# Side-chain swaps in a nanobody designed against a UPF0149 family protein

The target was a UPF0149 family protein from Gammaproteobacteria.

Target sequence: MNDLATVDIDDLERMLKDAGTAFEAAEAHGAFCGRACLTGVAAIRDWQQELMAESDDANVLAHECNRALETLAADTLLKLDAGDMRFALLLPGDDELLQLRTAALADWCHGFMHGLVSAGGADQGAPADVLDFPDGSEILDDFSEITKAGASSDEGEESEWAYVELVEYVRVSVQLIYDETATLRVLPDASALEH

Starting nanobody, numbered sequentially along the chain: QVQLVESGGGLVQAGGSLKVSCAASGRTLRLNQFAWFRQAPGKEREFVSGISLSGFTKYADSVKGRFTISRDNTKNTVSLQMDSLKPEDTAVYYCAAPVRPPLSLSIEEDFQYWGQGTQVTVSS

In silico complex, binder last:
Amino acid sequence: MNDLATVDIDDLERMLKDAGTAFEAAEAHGAFCGRACLTGVAAIRDWQQELMAESDDANVLAHECNRALETLAADTLLKLDAGDMRFALLLPGDDELLQLRTAALADWCHGFMHGLVSAGGADQGAPADVLDFPDGSEILDDFSEITKAGASSDEGEESEWAYVELVEYVRVSVQLIYDETATLRVLPDASALEH
Amino acid sequence: QVQLVESGGGLVQAGGSLKVSCAASGRTLRLNQFAWFRQAPGKEREFVSGISLSGFTKYADSVKGRFTISRDNTKNTVSLQMDSLKPEDTAVYYCAAPVRPPLSLSIEEDFQYWGQGTQVTVSS
């Protein structure tokens, strides 16, 4: 199967639940992407530690979940680094109810904003360049509005079309943020870290 | 700032063809949604065609079947191929792009970035 690097959302939901985490799959993926914009590959460990904070270290199911998370993270980074717009949000399939899909998109955006804040946390402070690049604050405002609208009851009119366009907006916006934050992911001796 | 630059306008005889293009520069280029509007002398600006982020296209009834919008995602450009041109297609053609997710491809108020326009003149 050409998609062997992808993680099935239903399988990840099961693994997260079995590992005793509080995160759902869409929110977890969003949180990884938010961290990754600021810390790249280093985001994987911090993200896994956050997701598994309530899990017992001896839990065999937590190990299965962590391997799936690593696969998802590696595939996500590969696509974001390539910049060829193959990056995709981990969301319920198109055959699911619109209300479920809309709620998952809201959770994804909430996770993303959480991940940005977490990666910009107390160690170094939030990198000001992420928040100050000209389109960045408007994109984050839009994500905040999407998070709030996930509880909206306004259904049925052009909601399917609006959902598809919002998913694409989020996808393109995350790629843009990831590209604009590339310099923040470079440590002071970056040439020594590349290989 | 974001700049939109139209090109390809000119004078053409009725029944002819013309292609206009819009190149975007600046930080919002990667959002990749575009529309064409046009304004004839003494008339209000009107929607011509649009292409969404997801690739959905929309056309004004007056141009359906004659105009084709397309995009090149690697260059952040959009083109409008105009065939079977009529004198009533004479107008300044504007490329437009939004800053935030649009609810519609055809609502002028959803578009915040506009080019200076390119003149298309169709002689009878």

All structures and effects reported here were computed predictions of the interface, and none was measured.

## 1. Positions 30, 52 and 100

The mutant combining p.Arg30Leu (CDR1), p.Ser52Gly (CDR2) and p.Arg100Pro (CDR3) was predicted to bind more tightly than the starting design. Arg30 had grazed target Val172, Leu176 and Asp179, whereas leucine brushed only Val172. Glycine gave up the serine's hydrogen bond to target Glu165, and proline, like the arginine before it, lightly touched target Asp142.

Elsewhere, binder Lys58 gained a salt bridge to target Glu158. The loops may have settled differently against the target, but no single swap could be credited. All three were kept, and this mutant became the reference, the best design so far.

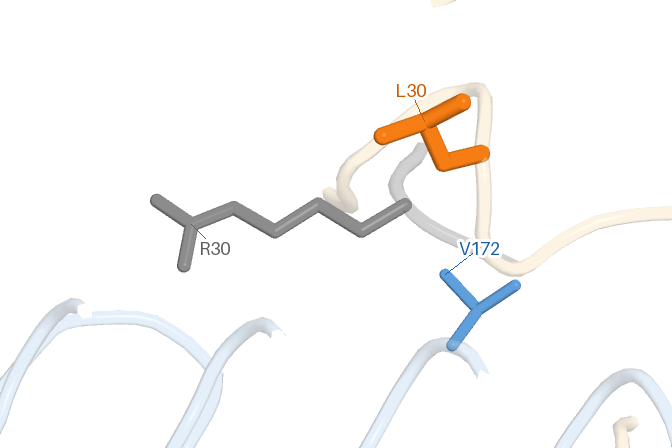
The p.Arg30Leu swap beside target Val172, with the old side chain in gray, the new one in orange and target residues in blue. These views use one predicted model apiece and draw its polar contacts as dashes; the text follows the consensus of the predictions, so the two can differ.

## 2. Position 52

The CDR2 swap p.Gly52Thr was expected to reduce affinity sharply. Gly52 had only skimmed target Glu165, and with threonine the complex could not be modelled with confidence. Since serine had been accommodated in the starting design, the site may have had room for a small residue but not a β-branched one. Glycine was retained.

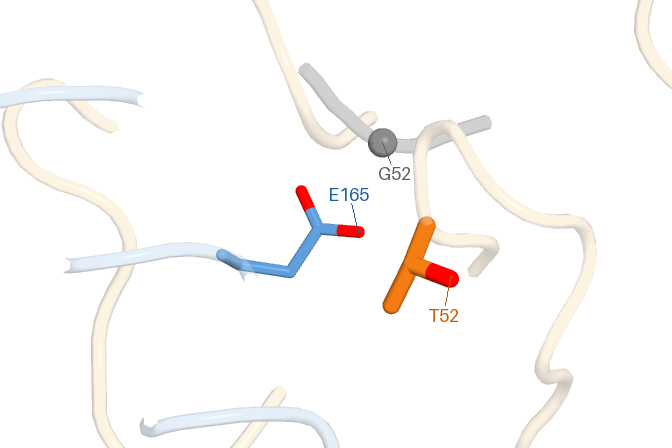
The p.Gly52Thr swap with target Glu165.

## 3. Positions 31 and 53

Together, p.Leu31Asp (CDR1) and p.Leu53Val (CDR2) were strongly disfavored by the calculation. In the reference, Leu31 lay against target Ile139, Tyr169, Val172 and Ser173. Leu53 rested on target Glu168 and Tyr169 while its backbone hydrogen-bonded to Glu165.

The mutant had no reliable binding arrangement. Aspartate would have brought negative charge to a largely nonpolar patch on an acidic surface, and valine would have had less reach. Either could have been responsible, and both were dropped.

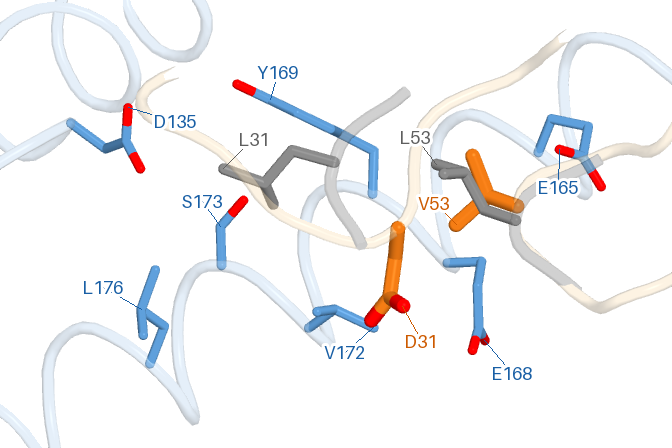
The p.Leu53Val and p.Leu31Asp swaps with target residues including Glu165, Glu168, Tyr169 and Val172.

## 4. Positions 31 and 53

With p.Leu31Met and p.Leu53Phe, the nanobody was expected to be a much weaker binder. The leucines had both leaned on target Tyr169, and without them its placement became uncertain. Because methionine and phenylalanine are also hydrophobic, shape probably mattered at one or both sites. The reference stood.

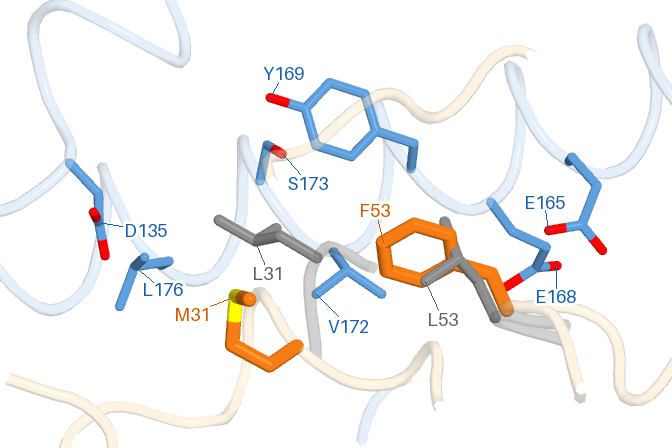
The p.Leu53Phe and p.Leu31Met swaps with target residues including Glu165, Glu168, Tyr169 and Val172.

## 5. Position 58

In CDR2, p.Lys58Val was predicted to be harmful. Lys58 had formed a salt bridge with target Glu158 and lain against target Trp161, while the short, uncharged valine made no lasting contact. Binder Pro100 settled onto target Asp142, but this apparently did not compensate, and lysine stayed.

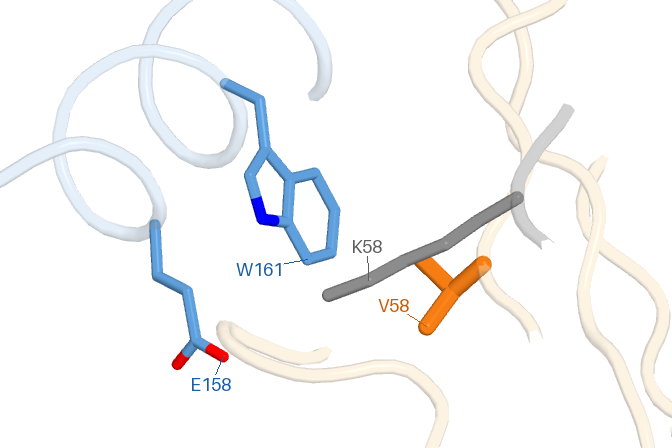
The p.Lys58Val swap with target Glu158 and Trp161.

## 6. Positions 52, 56 and 102

A mutant carrying p.Gly52Arg and p.Phe56Asn in CDR2 and p.Pro102Leu in CDR3 was predicted to bind far more weakly. Previously, Gly52 had grazed target Glu165, Phe56 had covered target Trp161, and Pro102 had lacked a consistent partner.

No dependable model of the complex emerged. Arginine may have crowded position 52, as threonine seemed to, while asparagine removed nonpolar surface and leucine could have loosened CDR3. These effects could not be separated, and none of the swaps was kept.

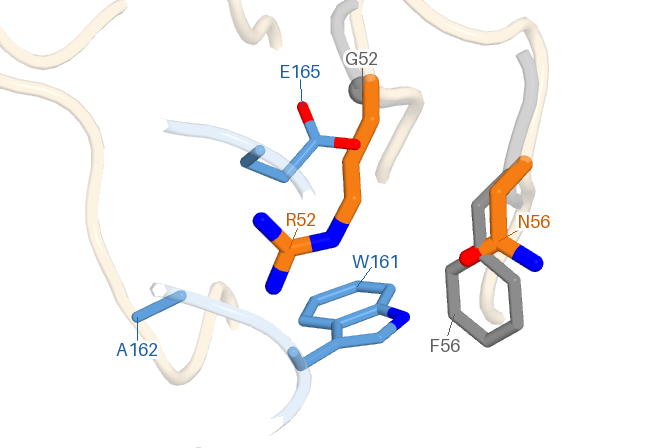
The p.Gly52Arg and p.Phe56Asn swaps with target Trp161, Ala162 and Glu165.

## 7. Position 58

The swap p.Lys58Trp was expected to reduce affinity. Tryptophan lost the lysine's contacts with target Glu158 and Trp161 and found no steady replacement, although binder Pro100 again rested on target Asp142. A large aromatic ring thus appeared to be no substitute for a flexible, positively charged side chain. The reference was unchanged.

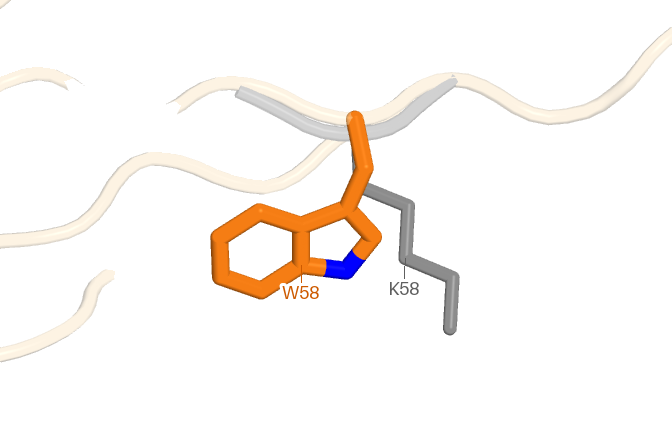
The p.Lys58Trp swap, with no target residue near enough to be drawn.

## 8. Positions 31, 100 and 105

The combination of p.Leu31Gln in CDR1 with p.Pro100Tyr and p.Leu105Met in CDR3 was predicted to be very harmful. Leu31 had occupied the patch around target Tyr169 and Val172, Pro100 had brushed target Asp142, and Leu105 had lain on target Trp161.

The mutant could not be positioned reliably. A polar glutamine on the nonpolar patch was one plausible cause, but the other swaps may have contributed. All were discarded.

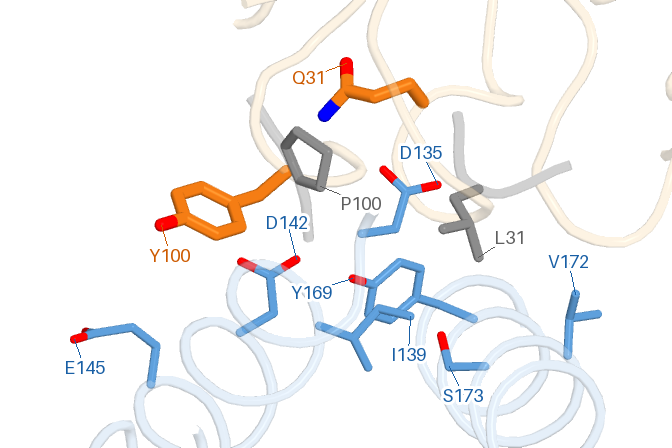
The p.Pro100Tyr and p.Leu31Gln swaps with target residues including Ile139, Asp142, Tyr169 and Val172.

## 9. Positions 58 and 104

Pairing p.Lys58Glu (CDR2) with p.Ser104Pro (CDR3) gave a mutant that was expected to be a weaker binder. Target Glu158 lost both its salt bridge from Lys58 and its hydrogen bond from Ser104, and neither new residue engaged the target steadily. Binder positions 58 and 105 also came away from target Trp161. Repulsion between the new glutamate and target Glu158 was a likely contributor. The pair was not adopted.

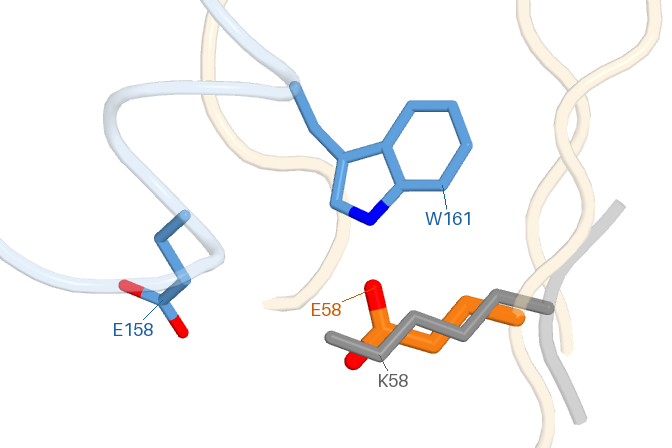
The p.Lys58Glu swap with target Glu158 and Trp161.

## 10. Position 104

On its own, p.Ser104Pro was expected to enhance affinity. The serine's hydrogen bond to target Glu158 gave way to a faint contact with target Trp161, and binder Ser54 came to rest against target Glu168. Proline may have stiffened CDR3 in a useful shape, since its own contact explained little. The result also pointed to p.Lys58Glu as the liability in mutant 9. The Pro104 mutant became the reference.

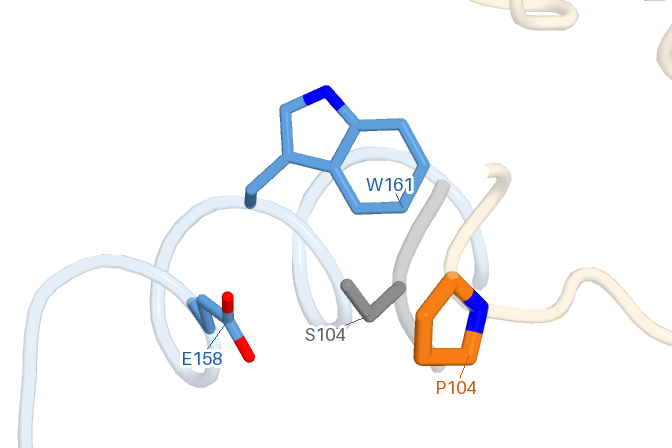
The p.Ser104Pro swap with target Glu158 and Trp161.

## 11. Position 31

The CDR1 mutant p.Leu31His was predicted to bind more weakly. Histidine still lay against target Ile139, Val172 and Ser173 and added a hydrogen bond to Ser173, but it lost the leucine's contact with Tyr169. The hydrogen bond from binder Thr28 to target Asp135 also disappeared, as did the contact between binder Ser54 and target Glu168.

In line with the earlier mutants at this position, a close nonpolar fit seemed to be worth more than a new polar bond. Leucine was retained.

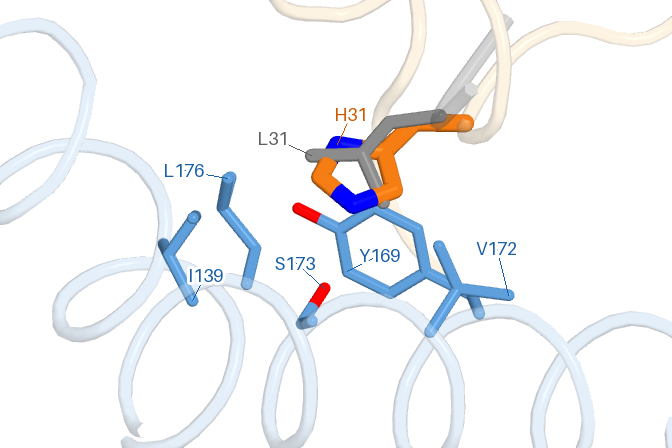
The p.Leu31His swap with target Ile139, Tyr169, Val172, Ser173 and Leu176.

## 12. Positions 56 and 103

The calculation favored p.Phe56Ile (CDR2) together with p.Leu103Ile (CDR3). Ile56 lay against target Trp161 and Val164 as phenylalanine had, and Ile103, like leucine, only skimmed Trp161. The unchanged contacts did not explain the gain or reveal which swap produced it, though position 56 evidently did not require an aromatic ring. Both isoleucines entered the reference.

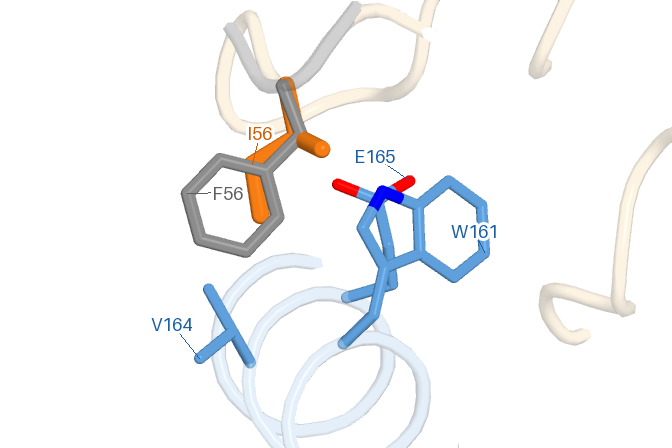
The p.Phe56Ile swap with target Trp161, Val164 and Glu165.

## 13. Position 98

In CDR3, p.Pro98Phe was expected to reduce affinity greatly. Neither residue touched the target consistently, yet binder Leu31 lost its contacts with target Ile139 and Ser173, and binder Pro102 came away from target Glu165. This suggested an indirect role for Pro98 in holding the binding loops in place, and it was kept.

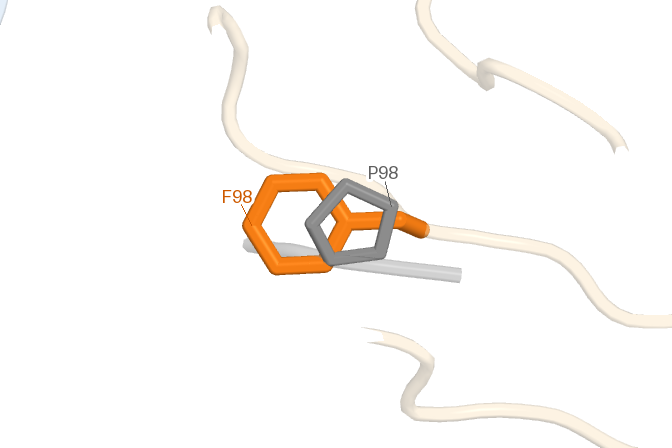
The p.Pro98Phe swap, with no target residue close enough to be shown.

## 14. Position 99

The CDR3 swap p.Val99Lys was predicted to be harmless, with essentially no change in modelled binding. Valine had no regular partner, and lysine merely grazed target Glu138. The charges were complementary, but the encounter was probably too loose to matter. The reference remained as it was.

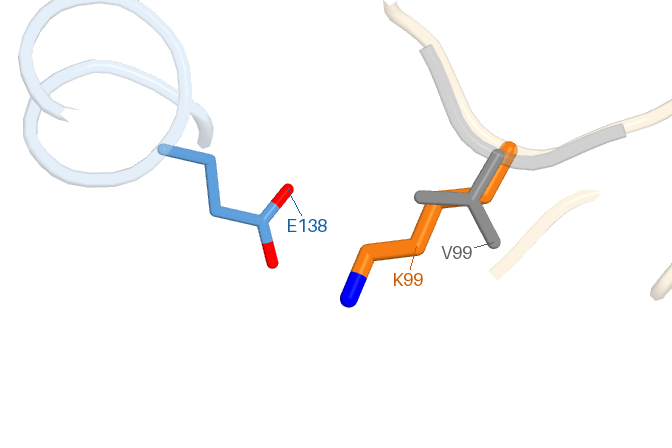
The p.Val99Lys swap with target Glu138.

## 15. Positions 28, 32 and 99

Combining p.Thr28Ala and p.Asn32Tyr in CDR1 with p.Val99Lys yielded a mutant expected to be a stronger binder. Thr28 had hydrogen-bonded to target Asp135 and rested on Leu176, both of which alanine only brushed. Position 32 had no steady target contact before or after. Unlike valine, Lys99 formed a salt bridge with target Glu138. On target Trp161, binder Lys58 gained a contact and binder Leu105 lost one.

Since p.Val99Lys alone had been neutral, the gain apparently depended on one or both CDR1 swaps, perhaps because they helped the lysine reach its partner. All three were carried forward.

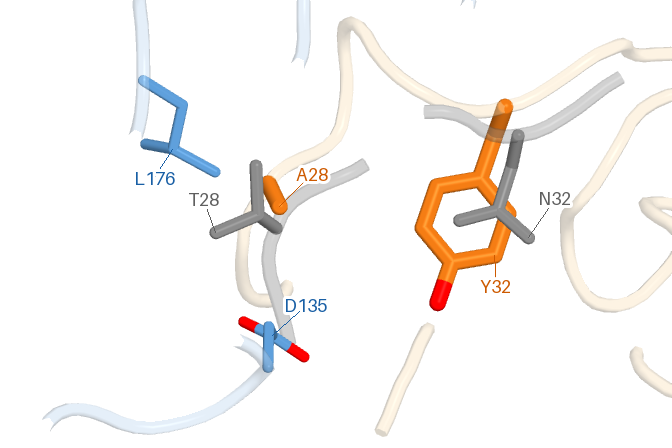
The p.Thr28Ala and p.Asn32Tyr swaps with target Asp135 and Leu176.

## The resulting design

Mutant 15, which incorporated the swaps of mutants 1, 10 and 12, was the best overall. It was predicted to bind far more tightly than the starting nanobody, and its interface was modelled with confidence.

Final sequence: QVQLVESGGGLVQAGGSLKVSCAASGRALLLYQFAWFRQAPGKEREFVSGIGLSGITKYADSVKGRFTISRDNTKNTVSLQMDSLKPEDTAVYYCAAPKPPPIPLSIEEDFQYWGQGTQVTVSS

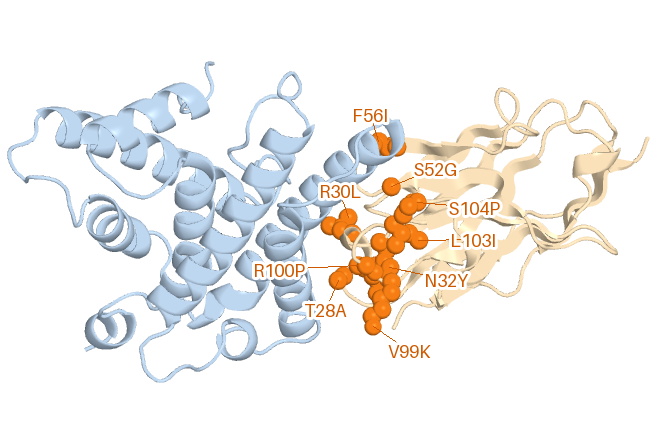
The whole final complex, with the target in pale blue, the binder in pale orange and side chains that differ from the start as orange spheres.

## What the predictions favored against this target

The site was a mostly helical, acidic surface with exposed aromatic and aliphatic side chains, and the predictions favored nonpolar cover for the latter. Binder Leu31, Leu53 and prolines 100 to 102 gathered around target Tyr169. Leu30 and Leu31 met target Val172, and Ile56 covered target Trp161 and Val164.

The target's acidic residues were matched by positive charges and hydrogen-bond donors. Binder Lys58 paired with target Glu158, Lys99 with Glu138, and Arg27 with the loop residue Asp135, although only Lys58 was tested by removal. Target Glu165 accepted hydrogen bonds from binder Gln33, Ser54 and the CDR2 backbone.

The calculation also favored a small residue at binder position 52 and prolines at 98 and 104, which probably shaped the loops. It disfavored uncharged or acidic replacements for Lys58, threonine at 52, phenylalanine at 98, and every mutant that replaced Leu31, even one that gained a hydrogen bond.